The target is bis(5'-nucleosyl)-tetraphosphatase [asymmetrical].

Target sequence: MCRGWDGTVAKAIGTSISQRNLLIGRGNASFPLSSSARRLSWRWTMSLRACGFIIFRRPCIPKVDNKAIEFLLLQTSYGTHHWTPPKGHVDPGESDLETAFRETQEEAGLDASQLNIIEGFKSELNYVVNSTPKTVIYWLAEVKDYNSEIRLSGEHQAYRWLNLEEACKLAQFKDMVTCLREGYQFLCSNTP

Starting minibinder: VPAFDPEVDAMARAMSTDDLRYFLADLIEIHAGMATDPNADWEDIAVFGVWIQQAIDELRRRA

Predicted starting complex, target first:
Amino acid sequence: MCRGWDGTVAKAIGTSISQRNLLIGRGNASFPLSSSARRLSWRWTMSLRACGFIIFRRPCIPKVDNKAIEFLLLQTSYGTHHWTPPKGHVDPGESDLETAFRETQEEAGLDASQLNIIEGFKSELNYVVNSTPKTVIYWLAEVKDYNSEIRLSGEHQAYRWLNLEEACKLAQFKDMVTCLREGYQFLCSNTP
Amino acid sequence: VPAFDPEVDAMARAMSTDDLRYFLADLIEIHAGMATDPNADWEDIAVFGVWIQQAIDELRRRA
């Protein structure tokens, strides 16, 4: 099993798949202790990057009520069947934002014309998957039509619109819960 | 998930054959470990599958 603790991580994290630097055992690896150490330097030039939207809707009511905001979560059809907003891996040549739009269309059936992107909010999650660094970027997006239809791909088996507390219960993953709460607080602070 | 990553292809083509074999071995080890990692998304596993195939294809091209 490879370990991903090498000190070159910071350089590779930002746009790793599309802007990877080639460090084919030549960078700062002047004196590798073993072939395992040489192989580990490869892994820190390669990382995983995914982008998506925390998608929300507001009820059409006479009075603005931030407690009525609902978030869209999708349940994966594989693995642990966890719940996250739509997201997916950055394709070669794509920007992060282009990825978020494409994955939202693919996974939830919502195209860019159906979404209002909330300026000023961007969340970055950083964690490790089997010794490989992973970054997930989320923006906030409001659906223009409260009744927008969600159309899942085969990668997801269910979806729900959930208030903040219910969304946090389903998401479970601490970093995702923090991200949802930060998004909600941003929306509350920027209510006209 | 992309079916082909041109940056990985360029990197594989730039490696010596020995380095490419080490690269492939590392990819296979990580990919296998992801299958049982609860933090892995399906796309994480699929991306490494694509990278493995590209490394194999380059070794075959050299043979």

All structures and changes in binding described here are computed predictions, not measurements.

## Candidate 1: Y22E

What happens when Y22E puts an acid in place of an aromatic ring in the binder's second helix?

Prediction: The edit is expected to be helpful. Tyrosine rests against target R39, and glutamate keeps that contact while adding a salt bridge, which probably explains the gain. The binder also shifts, bringing its D19 against target R38. Y22E is carried forward.

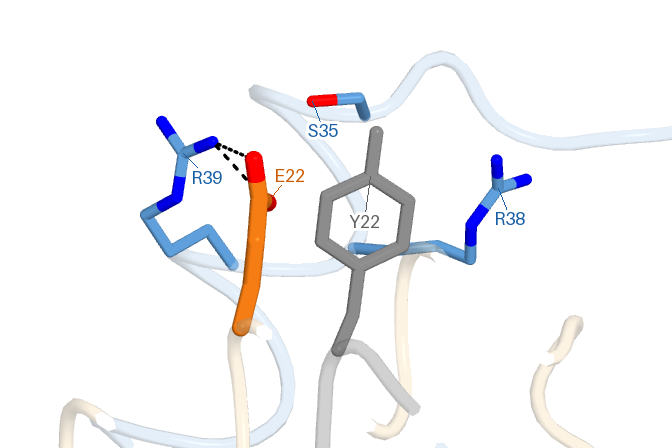
Y22E beside target S35, R38 and R39, with the old side chain gray, the new one orange and target residues blue. Dashes in these pictures mark polar contacts in a single prediction; some don't hold up in repeat predictions, and the text doesn't count them.

## Candidate 2: D44E

D44E lengthens an acid in the third helix by one carbon. Does that matter?

Prediction: It is predicted to be very harmful, and D44 stays. Either acid lies against target L48 and forms a salt bridge with target K134. Elsewhere, binder M34 and D37 lose target V129 and binder D19 loses target R38, although binder N39 reaches target F173. The longer side chain may keep its charge pairing at the expense of the surrounding fit.

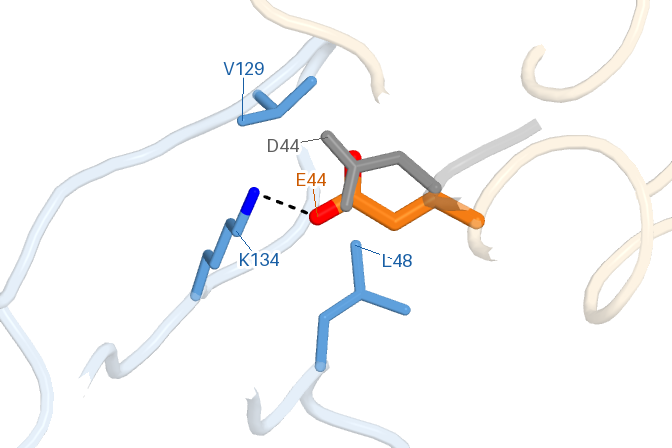
D44E with target L48, V129 and K134.

## Candidate 3: W42S+E43S+W51L

How does the third helix fare with the smaller side chains of W42S+E43S+W51L?

Prediction: The combination is modelled as harmful and is dropped. Binder S42 still touches target Y78 and hydrogen-bonds to target E155, while binder S43 keeps the bond to the backbone of target H89. Binder L51, however, only grazes target M46, and binder E22 loses its salt bridge. Reduced packing may contribute, but no single edit can be blamed from this result.

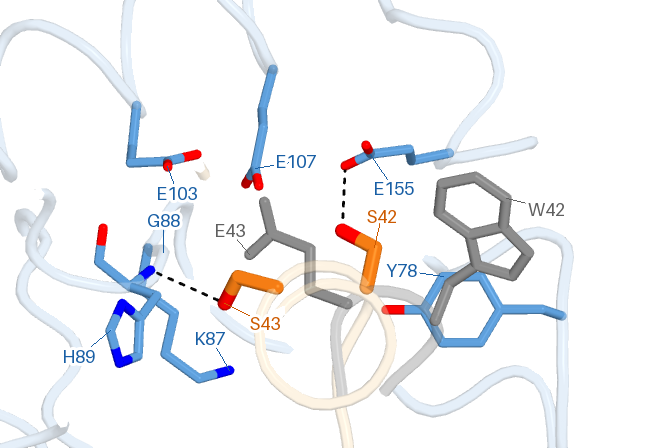
W42S and E43S among target residues including Y78, H89 and E155.

## Candidate 4: W51L

What does W51L do alone?

Prediction: This edit is predicted to be harmless, about level with the best design so far. Like tryptophan, leucine lies against target M46, and it also reaches target I24, though binder E22 loses its salt bridge as the binder moves. A smaller hydrophobic side chain seems sufficient here. With nothing gained, W51 stays.

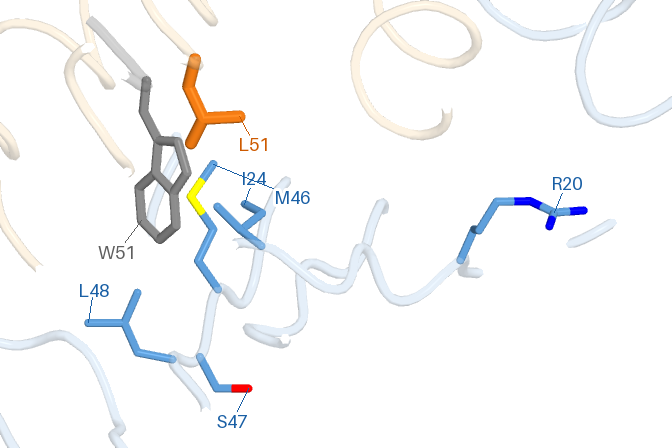
W51L near target I24, M46 and L48.

## Candidate 5: V1T

V1T swaps a methyl for a hydroxyl at the binder's N-terminus. What follows?

Prediction: The swap is computed to be helpful and is carried forward. Valine only brushes target D91, and threonine has no lasting contact. The binder shifts, and its P2 leaves target D91 and P92. These contacts do not explain the gain.

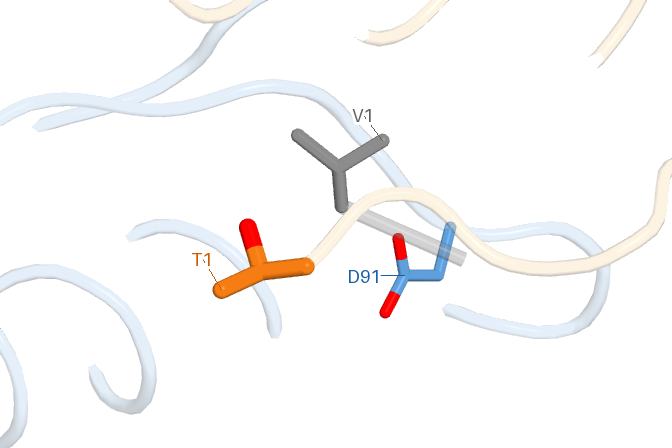
V1T with target D91.

## Candidate 6: E43S

What if E43S alone removes a charge from the third helix?

Prediction: The edit is expected to be harmful, so E43 stays. Glutamate sits near the target's acidic E103, E107 and E155, so removing it might seem attractive. But it also hydrogen-bonds to the backbone of target H89, a residue that serine here scarcely reaches, and binder D44 loses its bonds to that histidine too. Serine kept the backbone bond in candidate 3, so it may simply hold this loop less reliably.

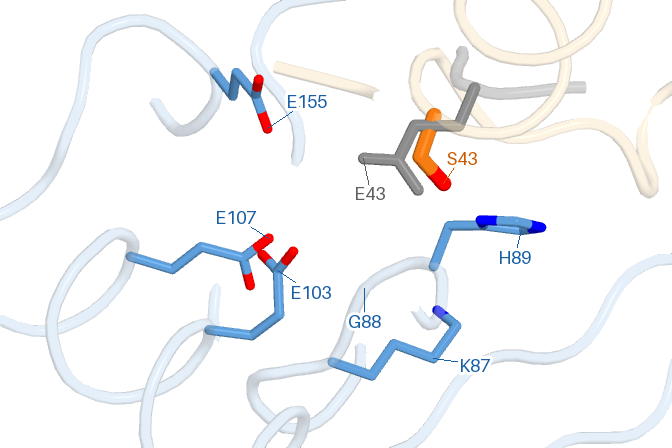
E43S with target H89, E103, E107 and E155.

## Candidate 7: E7Y+D19W+G33L

What comes of adding bulk to the first two helices with E7Y+D19W+G33L?

Prediction: Together these edits are predicted to be harmful, and none is kept. Binder W19 touches target R38 but cannot form aspartate's salt bridge. Binder Y7 only skims target T45 and M46, and binder L33 engages target N130 no more than glycine does. Binder I30 also loses its backbone hydrogen bond to target N130. The lost polar contacts may outweigh new packing elsewhere.

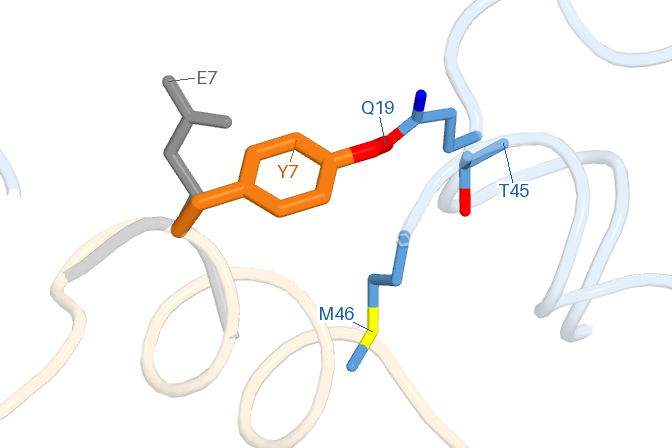
E7Y near target Q19, T45 and M46, with the old binder superimposed on the new pose.

## Candidate 8: F4R

Does a positive charge from F4R make a difference in the binder's opening loop?

Prediction: It is modelled as harmless, with no real gain, and F4 stays. Both side chains make only glancing contact with target P92, which may be why such different chemistry is tolerated.

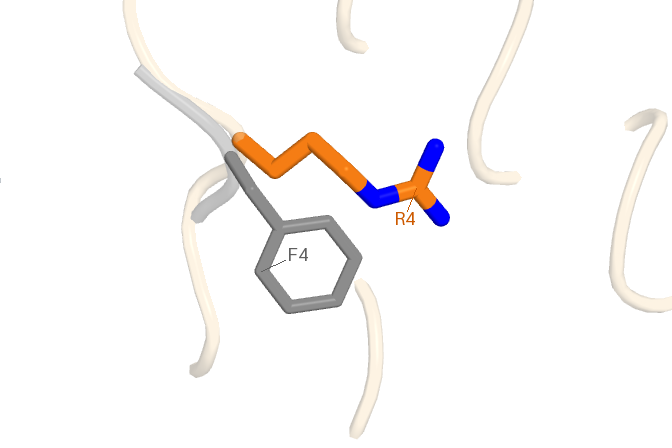
F4R, with no target residue near enough to draw.

## Candidate 9: M34T

How does M34T, a shorter, branched side chain in the second helix, compare?

Prediction: The edit is predicted to be harmful and is set aside. Methionine rests on target V129, whereas threonine hardly reaches it or neighbouring N130. Binder N39 also loses target Y127. Methionine's long nonpolar chain probably suits the distance to this target loop.

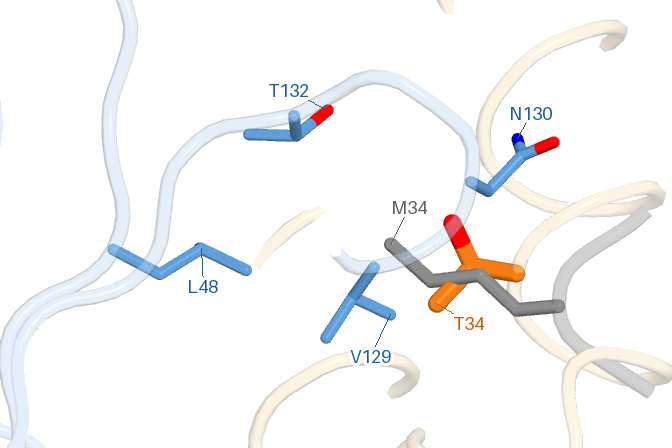
M34T with target L48, V129, N130 and T132.

## Candidate 10: T1N

What does T1N, another polar residue at the N-terminus, do?

Prediction: This one is expected to be harmless. Neither residue holds a lasting contact with the target. Binder D19 and D26 lose salt bridges to target R38 and R39 as the binder moves, yet the outcome changes little. T1 is retained.

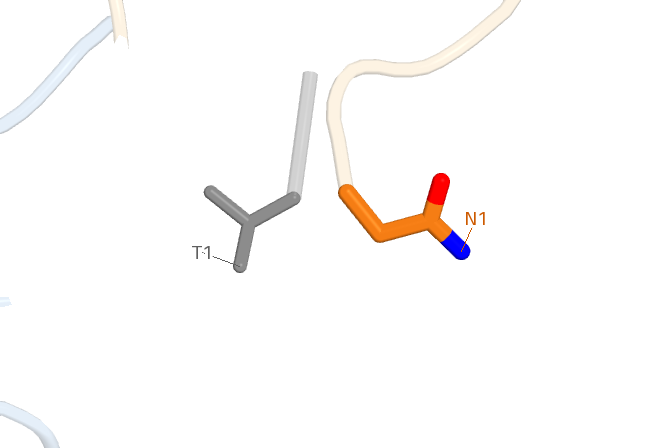
T1N, with no target residue within drawing range.

## Candidate 11: W42V

W42V trades a large ring in the third helix for a small hydrophobic group. What is the effect?

Prediction: The trade is computed to be harmless. Valine still lies against target Y78 and E155, although the binder's backbone hydrogen bond to target Y78 disappears. The full ring appears dispensable, but valine offers no advantage and binder W42 stays.

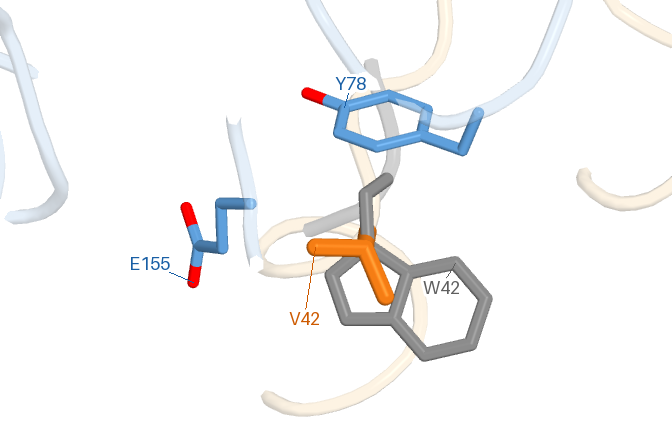
W42V with target Y78 and E155.

## Candidate 12: E7D+V8M+A40L

What happens when E7D+V8M+A40L alters the first helix and the loop before the third?

Prediction: The set is predicted to be harmful and is dropped. Each position gains some contact: binder D7 meets target I17 and hydrogen-bonds to target N21, binder M8 brushes target M46, and binder L40 settles on target V129. Meanwhile, binder M34 loses that valine and binder N39 loses target Y127. The new contacts may displace more useful ones, though the edits' separate effects are unknown.

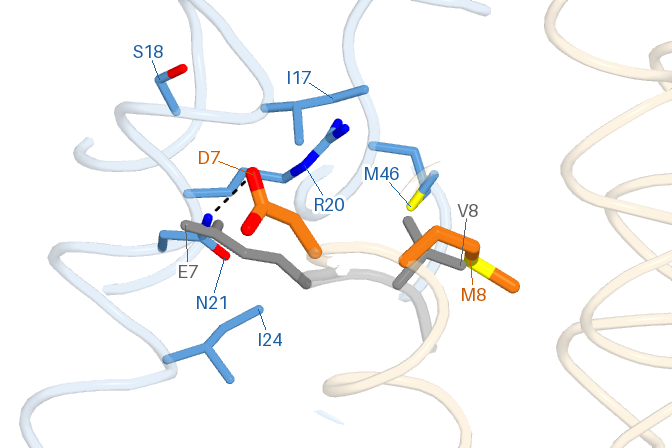
E7D and V8M near target I17, N21 and M46.

## Candidate 13: V47N

How does the third helix respond to a polar amide from V47N?

Prediction: The edit is modelled as very harmful, and V47 stays. Valine fits against target L48 and H89. Asparagine gains a hydrogen bond to the histidine but gives up the leucine, and binder D44 loses its backbone bond to target H89. Burying an amide means stripping away its water, a cost the new bond probably fails to repay.

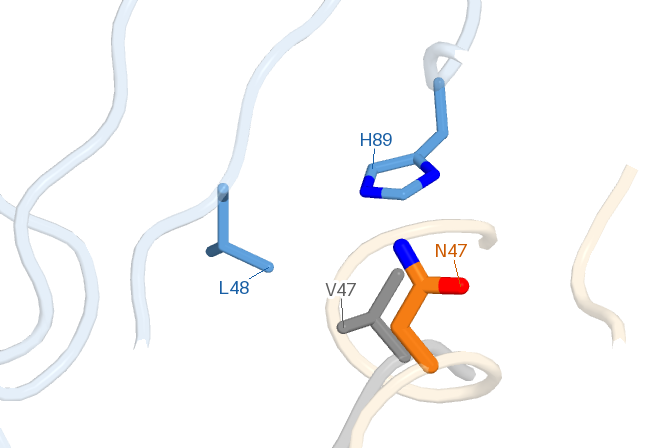
V47N with target L48 and H89.

## Candidate 14: A3K+I30T+F48Y

A3K+I30T+F48Y adds polar groups to the opening loop and the second and third helices. How does it fare?

Prediction: The combination is expected to be helpful and becomes the best design so far. Binder K3 lies against target D91 and P92, which alanine only grazes. Binder T30 gives up isoleucine's contact with target R43 but keeps its backbone bond to target N130. Binder Y48 preserves the ring's packing against target L48 and T132 and adds a hydrogen bond to the latter. That bond is a plausible contributor, but no edit is tested alone.

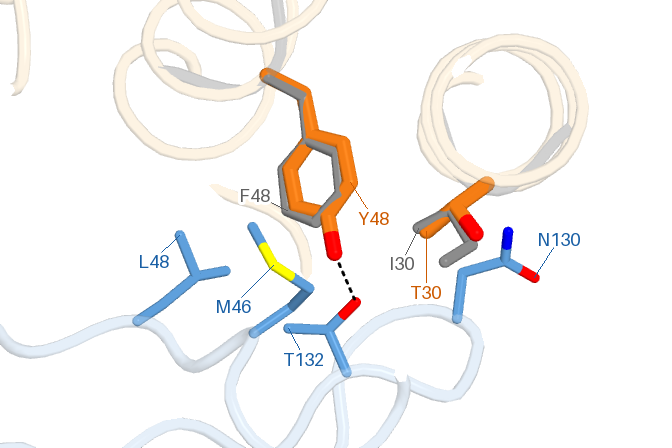
F48Y and I30T near target M46, L48, N130 and T132, with the old binder superimposed on the new pose.

## Candidate 15: T30L

What if T30L returns a hydrophobic side chain to this spot in the second helix?

Prediction: It is predicted to be very harmful, and T30 stays. Leucine restores contact with target R43 and keeps the backbone bond to target N130. But the binder shifts: its N39 loses target Y127 and V128, and its Y48 leaves target L48. Since isoleucine served in earlier designs, leucine's shape is a likelier cause than its hydrophobicity.

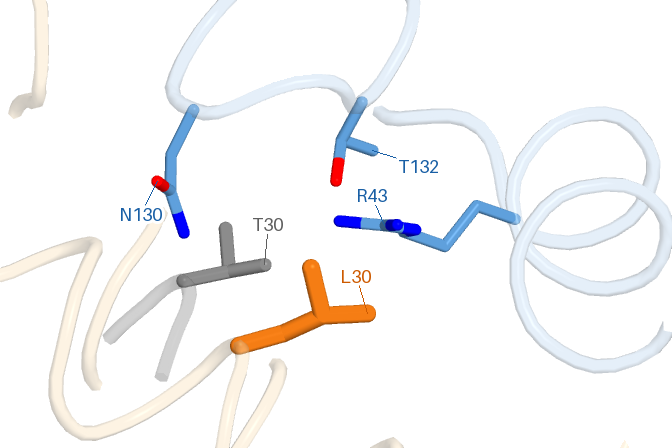
T30L with target R43, N130 and T132.

## What the predictions favor

The best design overall is candidate 14, which carries V1T+A3K+Y22E+I30T+F48Y. It is predicted to bind far better than the start, with a confidently modelled interface.

Final sequence: TPKFDPEVDAMARAMSTDDLREFLADLIETHAGMATDPNADWEDIAVYGVWIQQAIDELRRRA

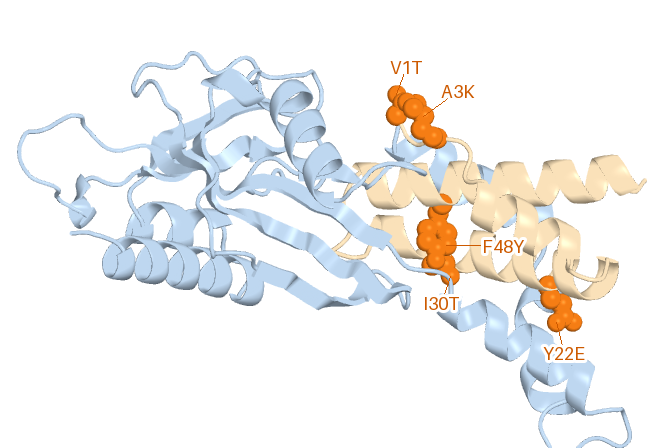
The final complex, with the target pale blue, the binder pale orange and side chains that differ from the start as orange spheres.

The modelled interface centres on the binder's third helix and the loop before it. Binder D41 pairs with target K87 and K134, and the predictions favor a short acid at binder position 44 for target K134 and glutamate at 43 for the backbone of target H89. They also favor valine at binder position 47 and retain an aromatic ring at 48, both against target L48. Binder positions 42 and 51 each tolerate a smaller hydrophobic residue.

In the second helix, the predictions favor glutamate at 22, near target R39, and methionine at 34 to reach target V129. Binder T30, D37 and N39 hold the same target stretch, from Y127 to N130. Binder K3, T30 and Y48 are favored as a group, and a small polar residue suits position 1 for unclear reasons.

The edits most strongly disfavored are a longer acid at binder position 44, an amide at 47 and leucine at 30. Serine at 43 and threonine at 34 are also best avoided, as are new contacts that come at the cost of the binder's hold on target Y127 to N130.